Shaping an antibody against Ciona LAMTOR5

A glutamate stands on a helix of the Ragulator complex protein LAMTOR5 from Ciona, its negative charge set between a hydrophobic patch and a lysine. The binder facing it is an antibody Fv, with a heavy chain (HC) and a light chain (LC). All structures and outcomes here are model predictions, so experiments might show different effects on binding.

Target sequence: METALQEKLKQAIQKPNVSGVICSDMHGLCLGCKGDVSKKLAGPMAAMCEEANKVRVPNSERLLAIAIEAYGSNTDAKTLLVNQTDQVCTGIIKDVRD

Starting design: VH: EVQLVQSGPELKKPGASVKVSCKASGYTFTNYVINWVRQAPGQGLEWMGWIFPFLGTPTYADDFKGRFVFSLDTSVSTAYLQISSLKAEDTAVYYCERGLSFGNWGQGTLVTVSS VL: DIQVTQSPSSLSASVGDRVTITCITSTDIGYYLNWYQQKPGKVPKLLISGASNLEPGVPSRFSGSGSGTDFTLTISSLQPEDVATYYCLQPLRLPITFGQGTKVEIK

Structure prediction before any mutation:
């Protein structure tokens, strides 16, 4: 299980314009991260997933993707994509330059 | 219990500036976005944008890019809305709201702009 | 931008009447629509999340239905305390958008 998670994180970080990836449980426990991302993001990610679930119909299988645009000074703009599969929250940090 | 307590009403003249505060309690401040919502007298609700305390970055709806600035002081769990170069049409109640469900509202701050 | 068109803009009904308010969105938003009640001089209050999930403490005479682009809020038996403006909201895509509101009055 941990080996499968670590392999998925390695595959995700290798995609174009991805600078960081992080997974958490629904309680904000960081299950793993790679790249330029803080494990402290696990808490906010779990909270986002919990709130998105409040607007879902029970037994819906549709996954909610949440995009929050992050902009730094200079040209270092980034997007945080948050998704939930089962009881795992996944965050992906993408550069918006491409 | 989640609480958002906003600063009191403001009476301003055109061209002045105002800063509305929204103090949060009862939850982990950095985990949730803070929305700002405007309601002009007798009008509906209008989303102005949000700020994400973990990242510190604001996102503005198109009509609110410019004179409207969202900011934070995470040390006191407080979000701020600053409006510069006030116009009469900025007269409204300004709400802060926590999160994506829009279920946790501040009490609103009336800003009145008149000559 | 997702447009949220709410109808009617106002209505007047008698105590005990069934009241129906609709919201139509410009694109499919699944079940991601919420309903709010705003009484005069008060803050908005969440009634229904996810099109049909009644919030705790909300009277059972309120119900929501619909998915995709067509959504309905129903008050099965209007009470005097239900005088308010009702709003729908889509939180799925930025910018977050509200319906323009429906003012409900008693005859």
């Amino acid at each position: 299980m941990e080996t499968a998670l670590q392999e998925k994180l390695k595959q995700a970080i290798q995609k174009p314009n991805v600078s960081g990836v992080i997974c958490s449980d629904m309680h904000g426990l960081c299950l793993g991260c790679k790249g330029d991302v803080s494990k402290k993001l696990a808490g906010p990610m779990a909270a986002m997933c919990e709130e998105a679930n409040k607007v879902r119909v029970p037994n819906s299988e549709r996954l909610l993707a949440i995009a929050i645009e992050a902009y730094g000074s200079n040209t270092d703009a980034k997007t945080l994509l948050v998704n939930q599969t089962d009881q795992v929250c996944t965050g992906i940090i993408k550069d918006v330059r491409d | 219990e989640v609480q958002l307590v906003q600063s009191g009403p403001e009476l301003k003249k055109p061209g002045a500036s105002v800063k509305v505060s929204c103090k949060a309690s009862g939850y982990t401040f950095t985990n949730y976005v803070i929305n700002w919502v405007r309601q002009a007298p007798g009008q509906g609700l209008e989303w102005m944008g949000w700020i994400f305390p973990f990242l510190g970055t604001p996102t503005y709806a198109d009509d609110f890019k410019g004179r409207f600035v969202f900011s934070l002081d995470t040390s006191v769990s407080t979000a701020y809305l600053q409006i510069s170069s006030l116009k009469a049409e900025d007269t409204a109640v300004y709400y802060c709201e926590r999160g994506l469900s829009f279920g946790n509202w501040g009490q609103g701050t009336l800003v009145t702009v008149s000559s | 931008d997702i447009q949220v068109t709410q109808s009617p803009s106002s209505l007047s009904a008698s105590v005990g009447d069934r009241v129906t308010i609709t919201c139509i969105t410009s694109t499919d938003i699944g079940y991601y629509l919420n309903w709010y009640q705003q009484k005069p001089g008060k803050v908005p209050k969440l009634l229904i999340s996810g099109a049909s999930n009644l919030e705790p403490g909300v009277p059972s005479r309120f119900s929501g239905s619909g998915s995709g682009t067509d959504f309905t809020l129903t008050i099965s038996s209007l009470q005097p305390e239900d005088v308010a403006t009702y709003y729908c909201l889509q939180p799925l895509r930025l910018p977050i958008t509200f319906g323009q509101g429906t003012k409900v009055e008693i005859k």

Numbering is sequential along each chain. At the start, HC R98 forms a salt bridge with that glutamate, target E51. HC aromatics cover the helical surface around target P44, while the LC meets target K54 through V57. Each design is built on the running best and compared with it.

Q: What does HC F54L, in CDR-H2, do?

A: It ranks worse. HC F54 lies against target K40, L41 and P44, and with leucine the model cannot place the antibody reliably. Leucine is still hydrophobic, so the broad, flat ring may be what suits this helical surface.

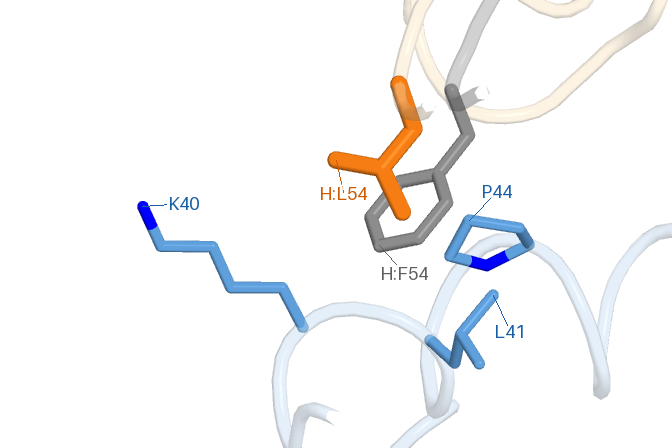
HC F54L beside target K40, L41 and P44, with the old side chain gray, the new one orange and target residues blue. The close-ups each come from a single predicted structure, whose polar contacts are dashed; a bond that most other predictions lack is treated as absent in the text.

Q: How does HC Y32E, in CDR-H1, fare?

A: It scores below the running best. The tyrosine rests on target A47 and E51, whereas the variant's pose is uncertain. Glutamate plausibly gives up ring packing and brings a negative charge toward another.

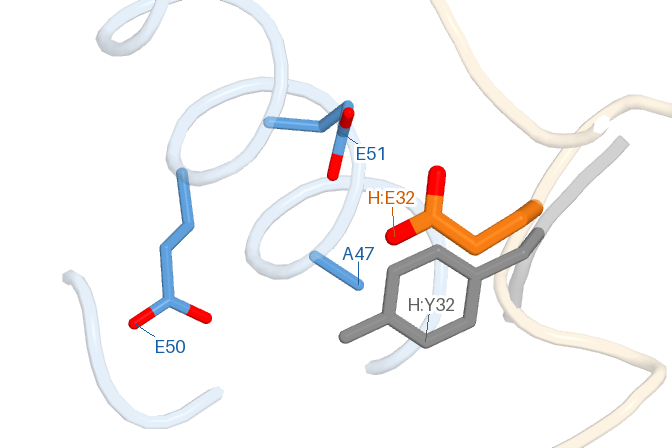
HC Y32E with target A47, E50 and E51.

Q: What about HC F54E + LC N53A, in CDR-H2 and CDR-L2?

A: The pair is inferior by the score, and no dependable pose emerges. Glutamate might seem a partner for target K40, but it replaces a ring that also covers L41 and P44. Alanine cannot make the side-chain hydrogen bond from LC N53 to the target R56 backbone. Either loss could matter.

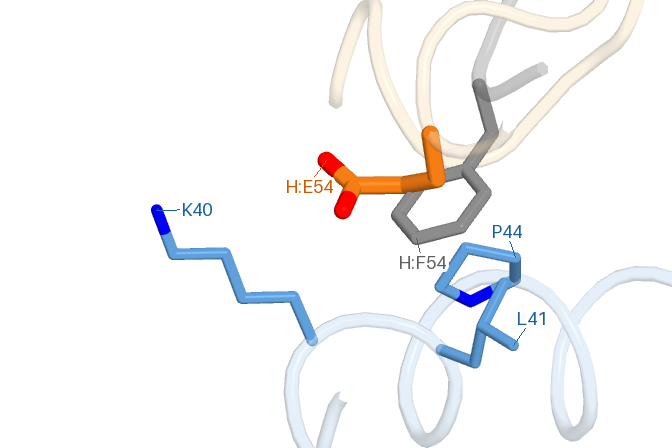
HC F54E with target K40, L41 and P44.

Q: Where does HC Y32L + LC G50D, in CDR-H1 and CDR-L2, land?

A: It ranks worse, with its placement unresolved. Leucine removes the ring over target A47 and E51. LC G50 only grazes target K54 through V57, where an aspartate might be crowded despite the positive charges nearby. The two effects cannot be separated.

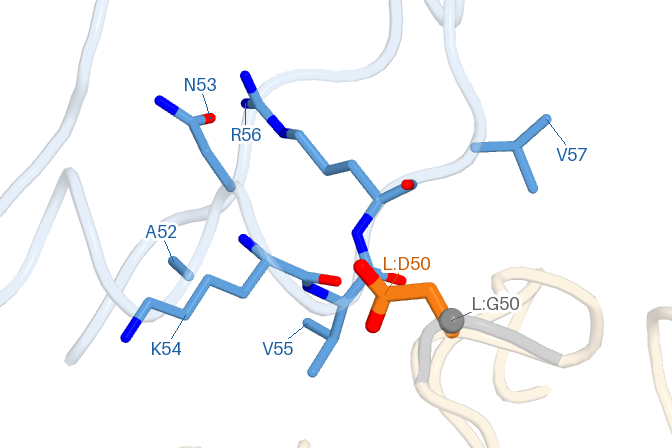
LC G50D, laid onto the earlier design's pose, with target A52 through V57.

Q: And HC Y32R + LC S49T, which alters CDR-H1 and the framework?

A: This design scores below the running best and has no trustworthy pose. Arginine could in principle pair with target E51, but the tyrosine's packing goes. Threonine keeps a hydroxyl, though its methyl might disturb the hydrogen bond from LC S49 to the target K54 backbone. Acidic, aliphatic and basic replacements for HC Y32 have all lost ground, suggesting a preference for the ring, although only Y32E stands alone.

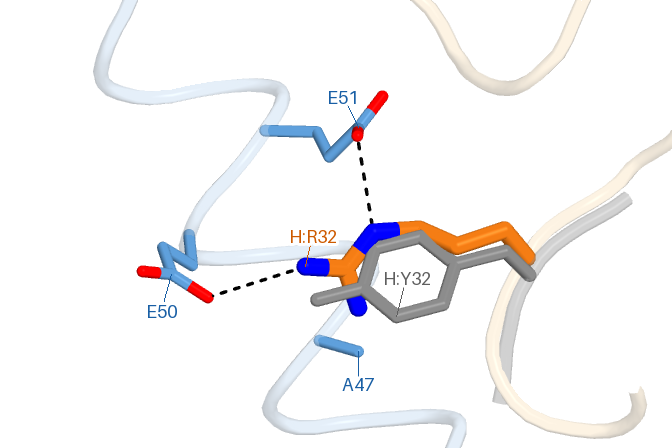
HC Y32R with target A47, E50 and E51.

Q: What happens with HC F54E + LC Y31L, in CDR-H2 and CDR-L1?

A: It ranks worse. Two rings disappear, one from target K40, L41 and P44 and the other from target V57, and the docking becomes uncertain. The result fits a need for HC F54 but says little about LC Y31 alone. The starting design remains the running best.

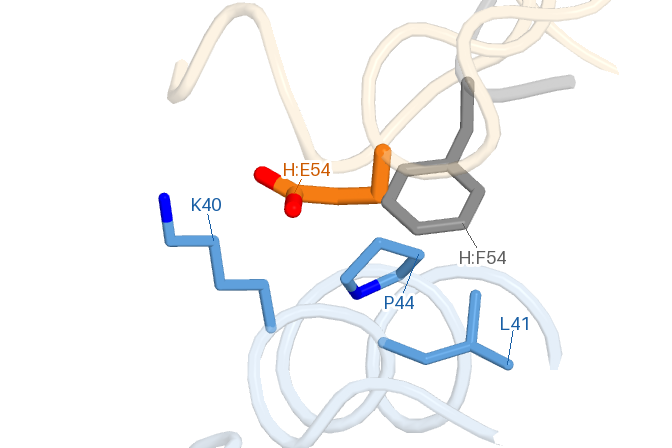
HC F54E shown against target K40, L41 and P44.

Q: What does HC L55F, in CDR-H2, do?

A: It is far superior by the score and is carried forward. Leucine only brushes target A70, while phenylalanine packs against L41, A70 and L80. The larger ring appears to fill a hydrophobic space between helix and strands. Elsewhere, HC T57 gains contact with target E69, LC L92 reaches target L64, and HC R98 no longer sits close to the like-charged target K54.

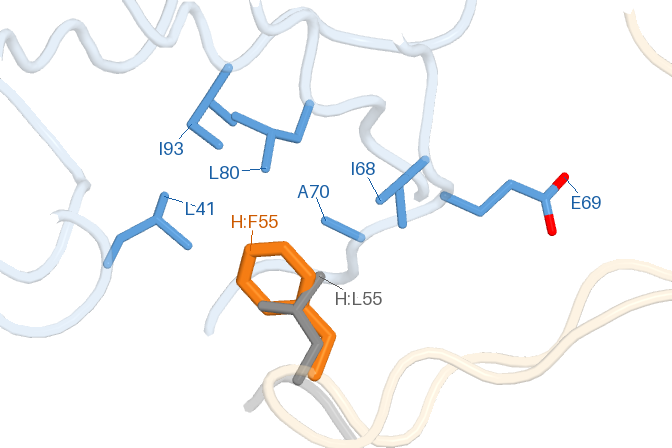
HC L55F with target L41, I68, E69, A70, L80 and I93.

Q: How does HC N31A, in CDR-H1, compare?

A: It ranks far worse. Asparagine sits against target P44 and A47, and with alanine the model settles on no convincing arrangement. A lone methyl is probably too short to cover this part of the helix.

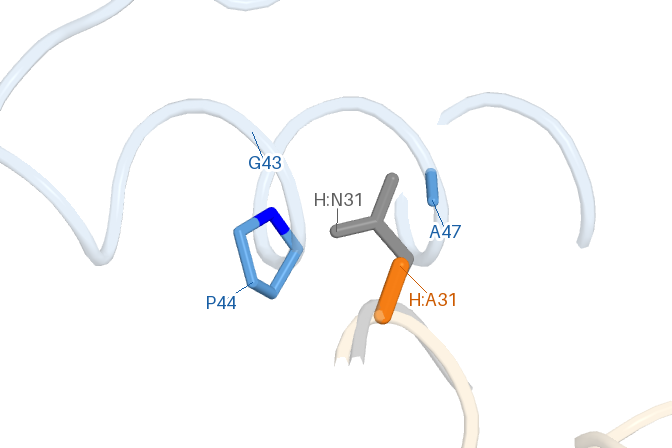
HC N31A with target G43, P44 and A47.

Q: What about LC N34Q, in CDR-L1?

A: It scores about level with the running best and is not kept. Both amides only skim target V55, so the extra length seems to add little. A hydrogen bond appears between HC S101 and target E51 without a clear gain overall.

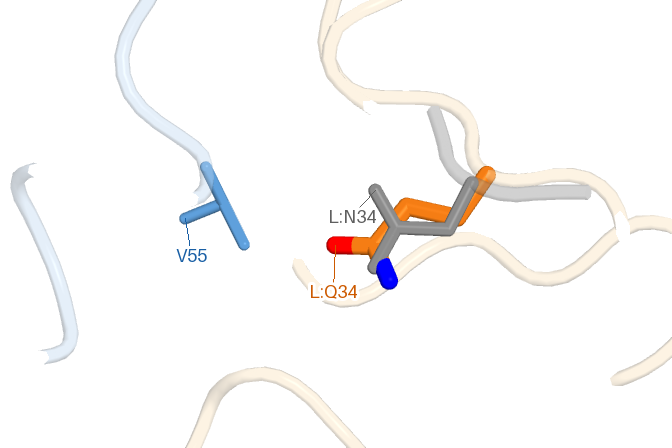
LC N34Q with target V55.

Q: What comes of HC T59E + HC S101R, in CDR-H2 and CDR-H3?

A: The design is inferior by the score. HC T59 lightly touches target E69, while the glutamate holds no lasting contact, perhaps through repulsion. Serine at HC 101 has only slight contact with target E51. Arginine packs against both E51 and K54, but puts its positive charge beside that lysine. HC F55 also loses target L80, so several costs may contribute.

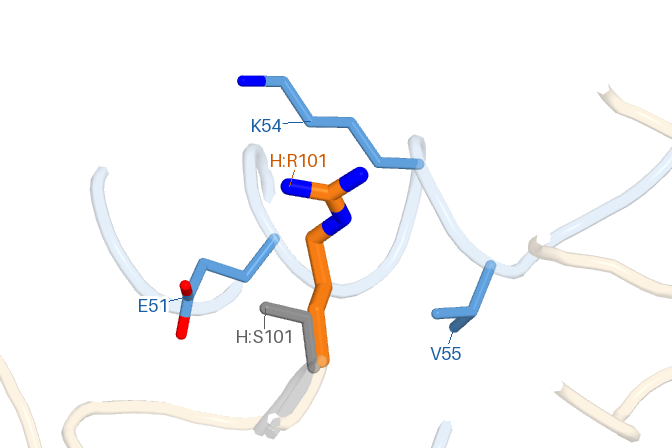
HC S101R with target E51, K54 and V55.

Q: How does HC N31T + LC L94W, in CDR-H1 and CDR-L3, fare?

A: It scores far below the running best. Threonine merely grazes target G43, P44 and A47, loosening the packing that asparagine provides. At LC 94, leucine's faint contact with target A67 gives way to a tryptophan with no consistent partner. Poorer helix coverage would echo HC N31A, though the tryptophan may share the cost.

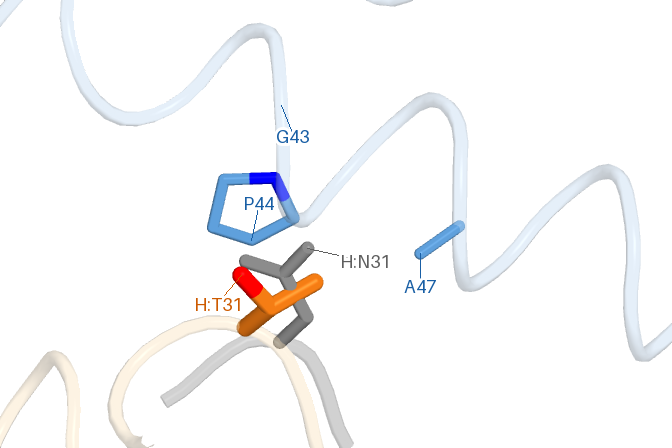
HC N31T with target G43, P44 and A47.

Q: And HC G99H + LC P91V, one mutation in each CDR3?

A: It ranks far worse. The original residues have only glancing contacts, HC G99 with target E51 and LC P91 with target V55, yet the variant cannot be placed with confidence. Those contacts do not explain the drop. Glycine and proline have unusual backbone preferences, so altered loop shape is one possibility.

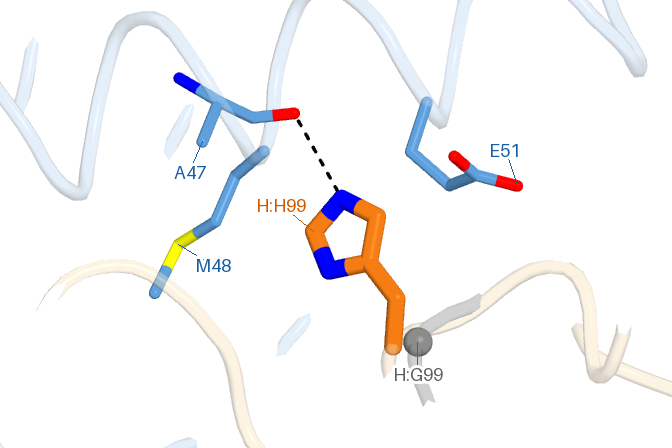
HC G99H with target A47, M48 and E51.

Q: What does HC N31Y + HC F52M, in CDR-H1 and CDR-H2, do?

A: It scores above the running best, and both mutations are kept. Tyrosine extends the packing at HC 31 from target P44 and A47 to G43 as well. Methionine retains the phenylalanine's contacts with target M48 and I68 but lets go of P44. Small helix residues plausibly offer a flat bed for the new ring, while a flexible methionine fits alongside. Neither mutation can be credited alone.

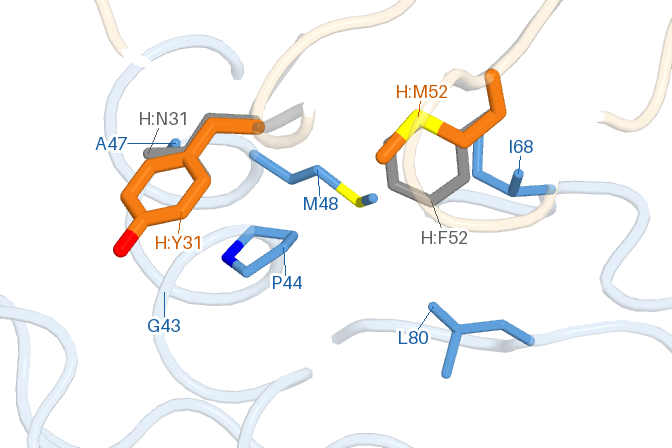
HC N31Y + HC F52M with target G43, P44, A47, M48, I68 and L80.

Q: Where does HC L100F, in CDR-H3, land?

A: It ranks about the same, so leucine stays. Both residues pack on target M48 and I66 and keep a backbone hydrogen bond to E51. Phenylalanine trades packing on target E51 for I68, apparently an even exchange.

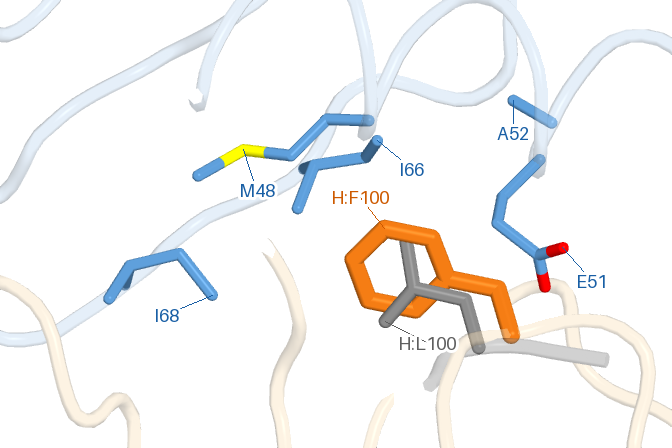
HC L100F with target M48, E51, A52, I66 and I68.

Q: What about HC T59V + LC G30L, in CDR-H2 and CDR-L1?

A: The pair is inferior by the score. Valine sits more closely against target E69 than threonine does, but HC T57 loses its hydrogen bond to the E69 backbone. LC G30 brushes target R62, whereas leucine finds no stable contact. The lost bond or the replaced glycine may outweigh the added packing.

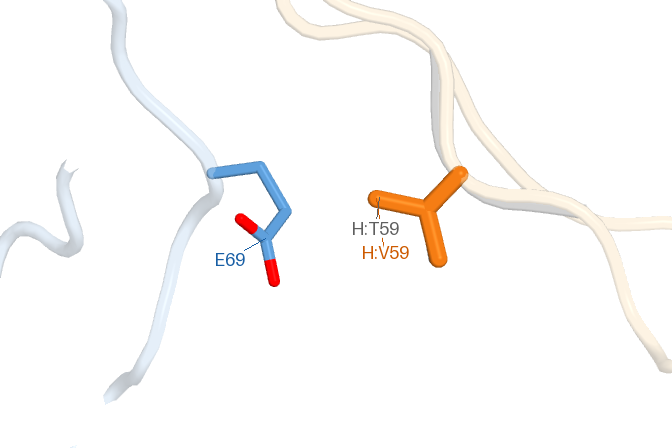
HC T59V with target E69.

Q: What happens with HC G103D + LC I29G, in CDR-H3 and CDR-L1?

A: It ranks far better, and both mutations are carried forward. HC G103 has no persistent target contact, but aspartate forms a salt bridge with target K54, and HC S101 gains hydrogen bonds to target E51. Neither residue at LC 29 holds on to the target, yet nearby LC Y31 exchanges packing on target V57 for a hydrogen bond between their backbones. Glycine may let that loop resettle while aspartate complements the lysine, though their shares are unknown.

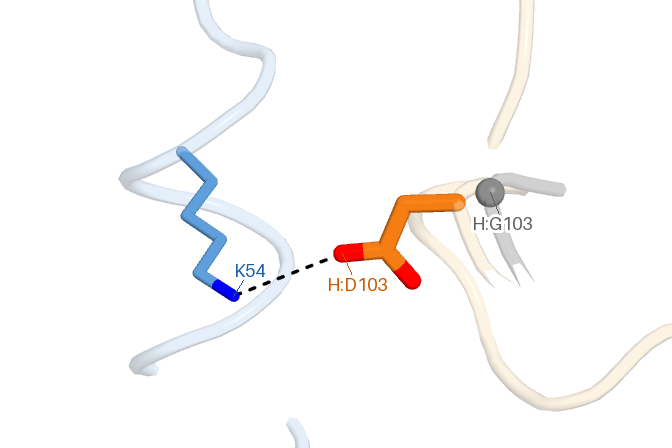
HC G103D with target K54.

The overall best design carries HC N31Y + HC F52M + HC L55F + HC G103D + LC I29G. It ranks far better than the start, and its interface is predicted with confidence.

Final design: VH: EVQLVQSGPELKKPGASVKVSCKASGYTFTYYVINWVRQAPGQGLEWMGWIMPFFGTPTYADDFKGRFVFSLDTSVSTAYLQISSLKAEDTAVYYCERGLSFDNWGQGTLVTVSS VL: DIQVTQSPSSLSASVGDRVTITCITSTDGGYYLNWYQQKPGKVPKLLISGASNLEPGVPSRFSGSGSGTDFTLTISSLQPEDVATYYCLQPLRLPITFGQGTKVEIK

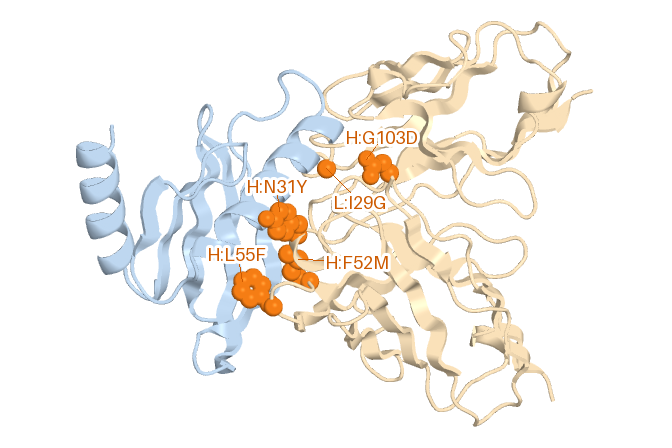
The whole final complex, with the target pale blue, the binder pale orange and side chains that differ from the start as orange spheres.

So what does this target want? The predictions favor aromatic cover along its helix: HC Y31 over target G43, P44 and A47, HC Y32 over A47 and E51, and HC F54 over K40, L41 and P44. The clearest single gain comes from a ring at HC 55, reaching target L41, A70 and L80. Target M48, I66 and I68 suit hydrophobic partners, with methionine at HC 52 and leucine or phenylalanine at HC 100.

The favored design also hydrogen-bonds to target E51 through HC L100 and S101, and meets target K54 with an acid at HC 103. HC T57 and LC S49 offer hydroxyls to the backbones of target E69 and K54, while CDR-L1, with glycine at LC 29, bonds backbone to backbone with target V55 and V57.

The predictions disfavor removing the rings at HC 32 and 54 or shrinking HC 31. More tentatively, since the evidence comes from paired mutations, they argue against positive charge beside target K54, negative charge beside target E69, and replacing HC G99 and LC P91.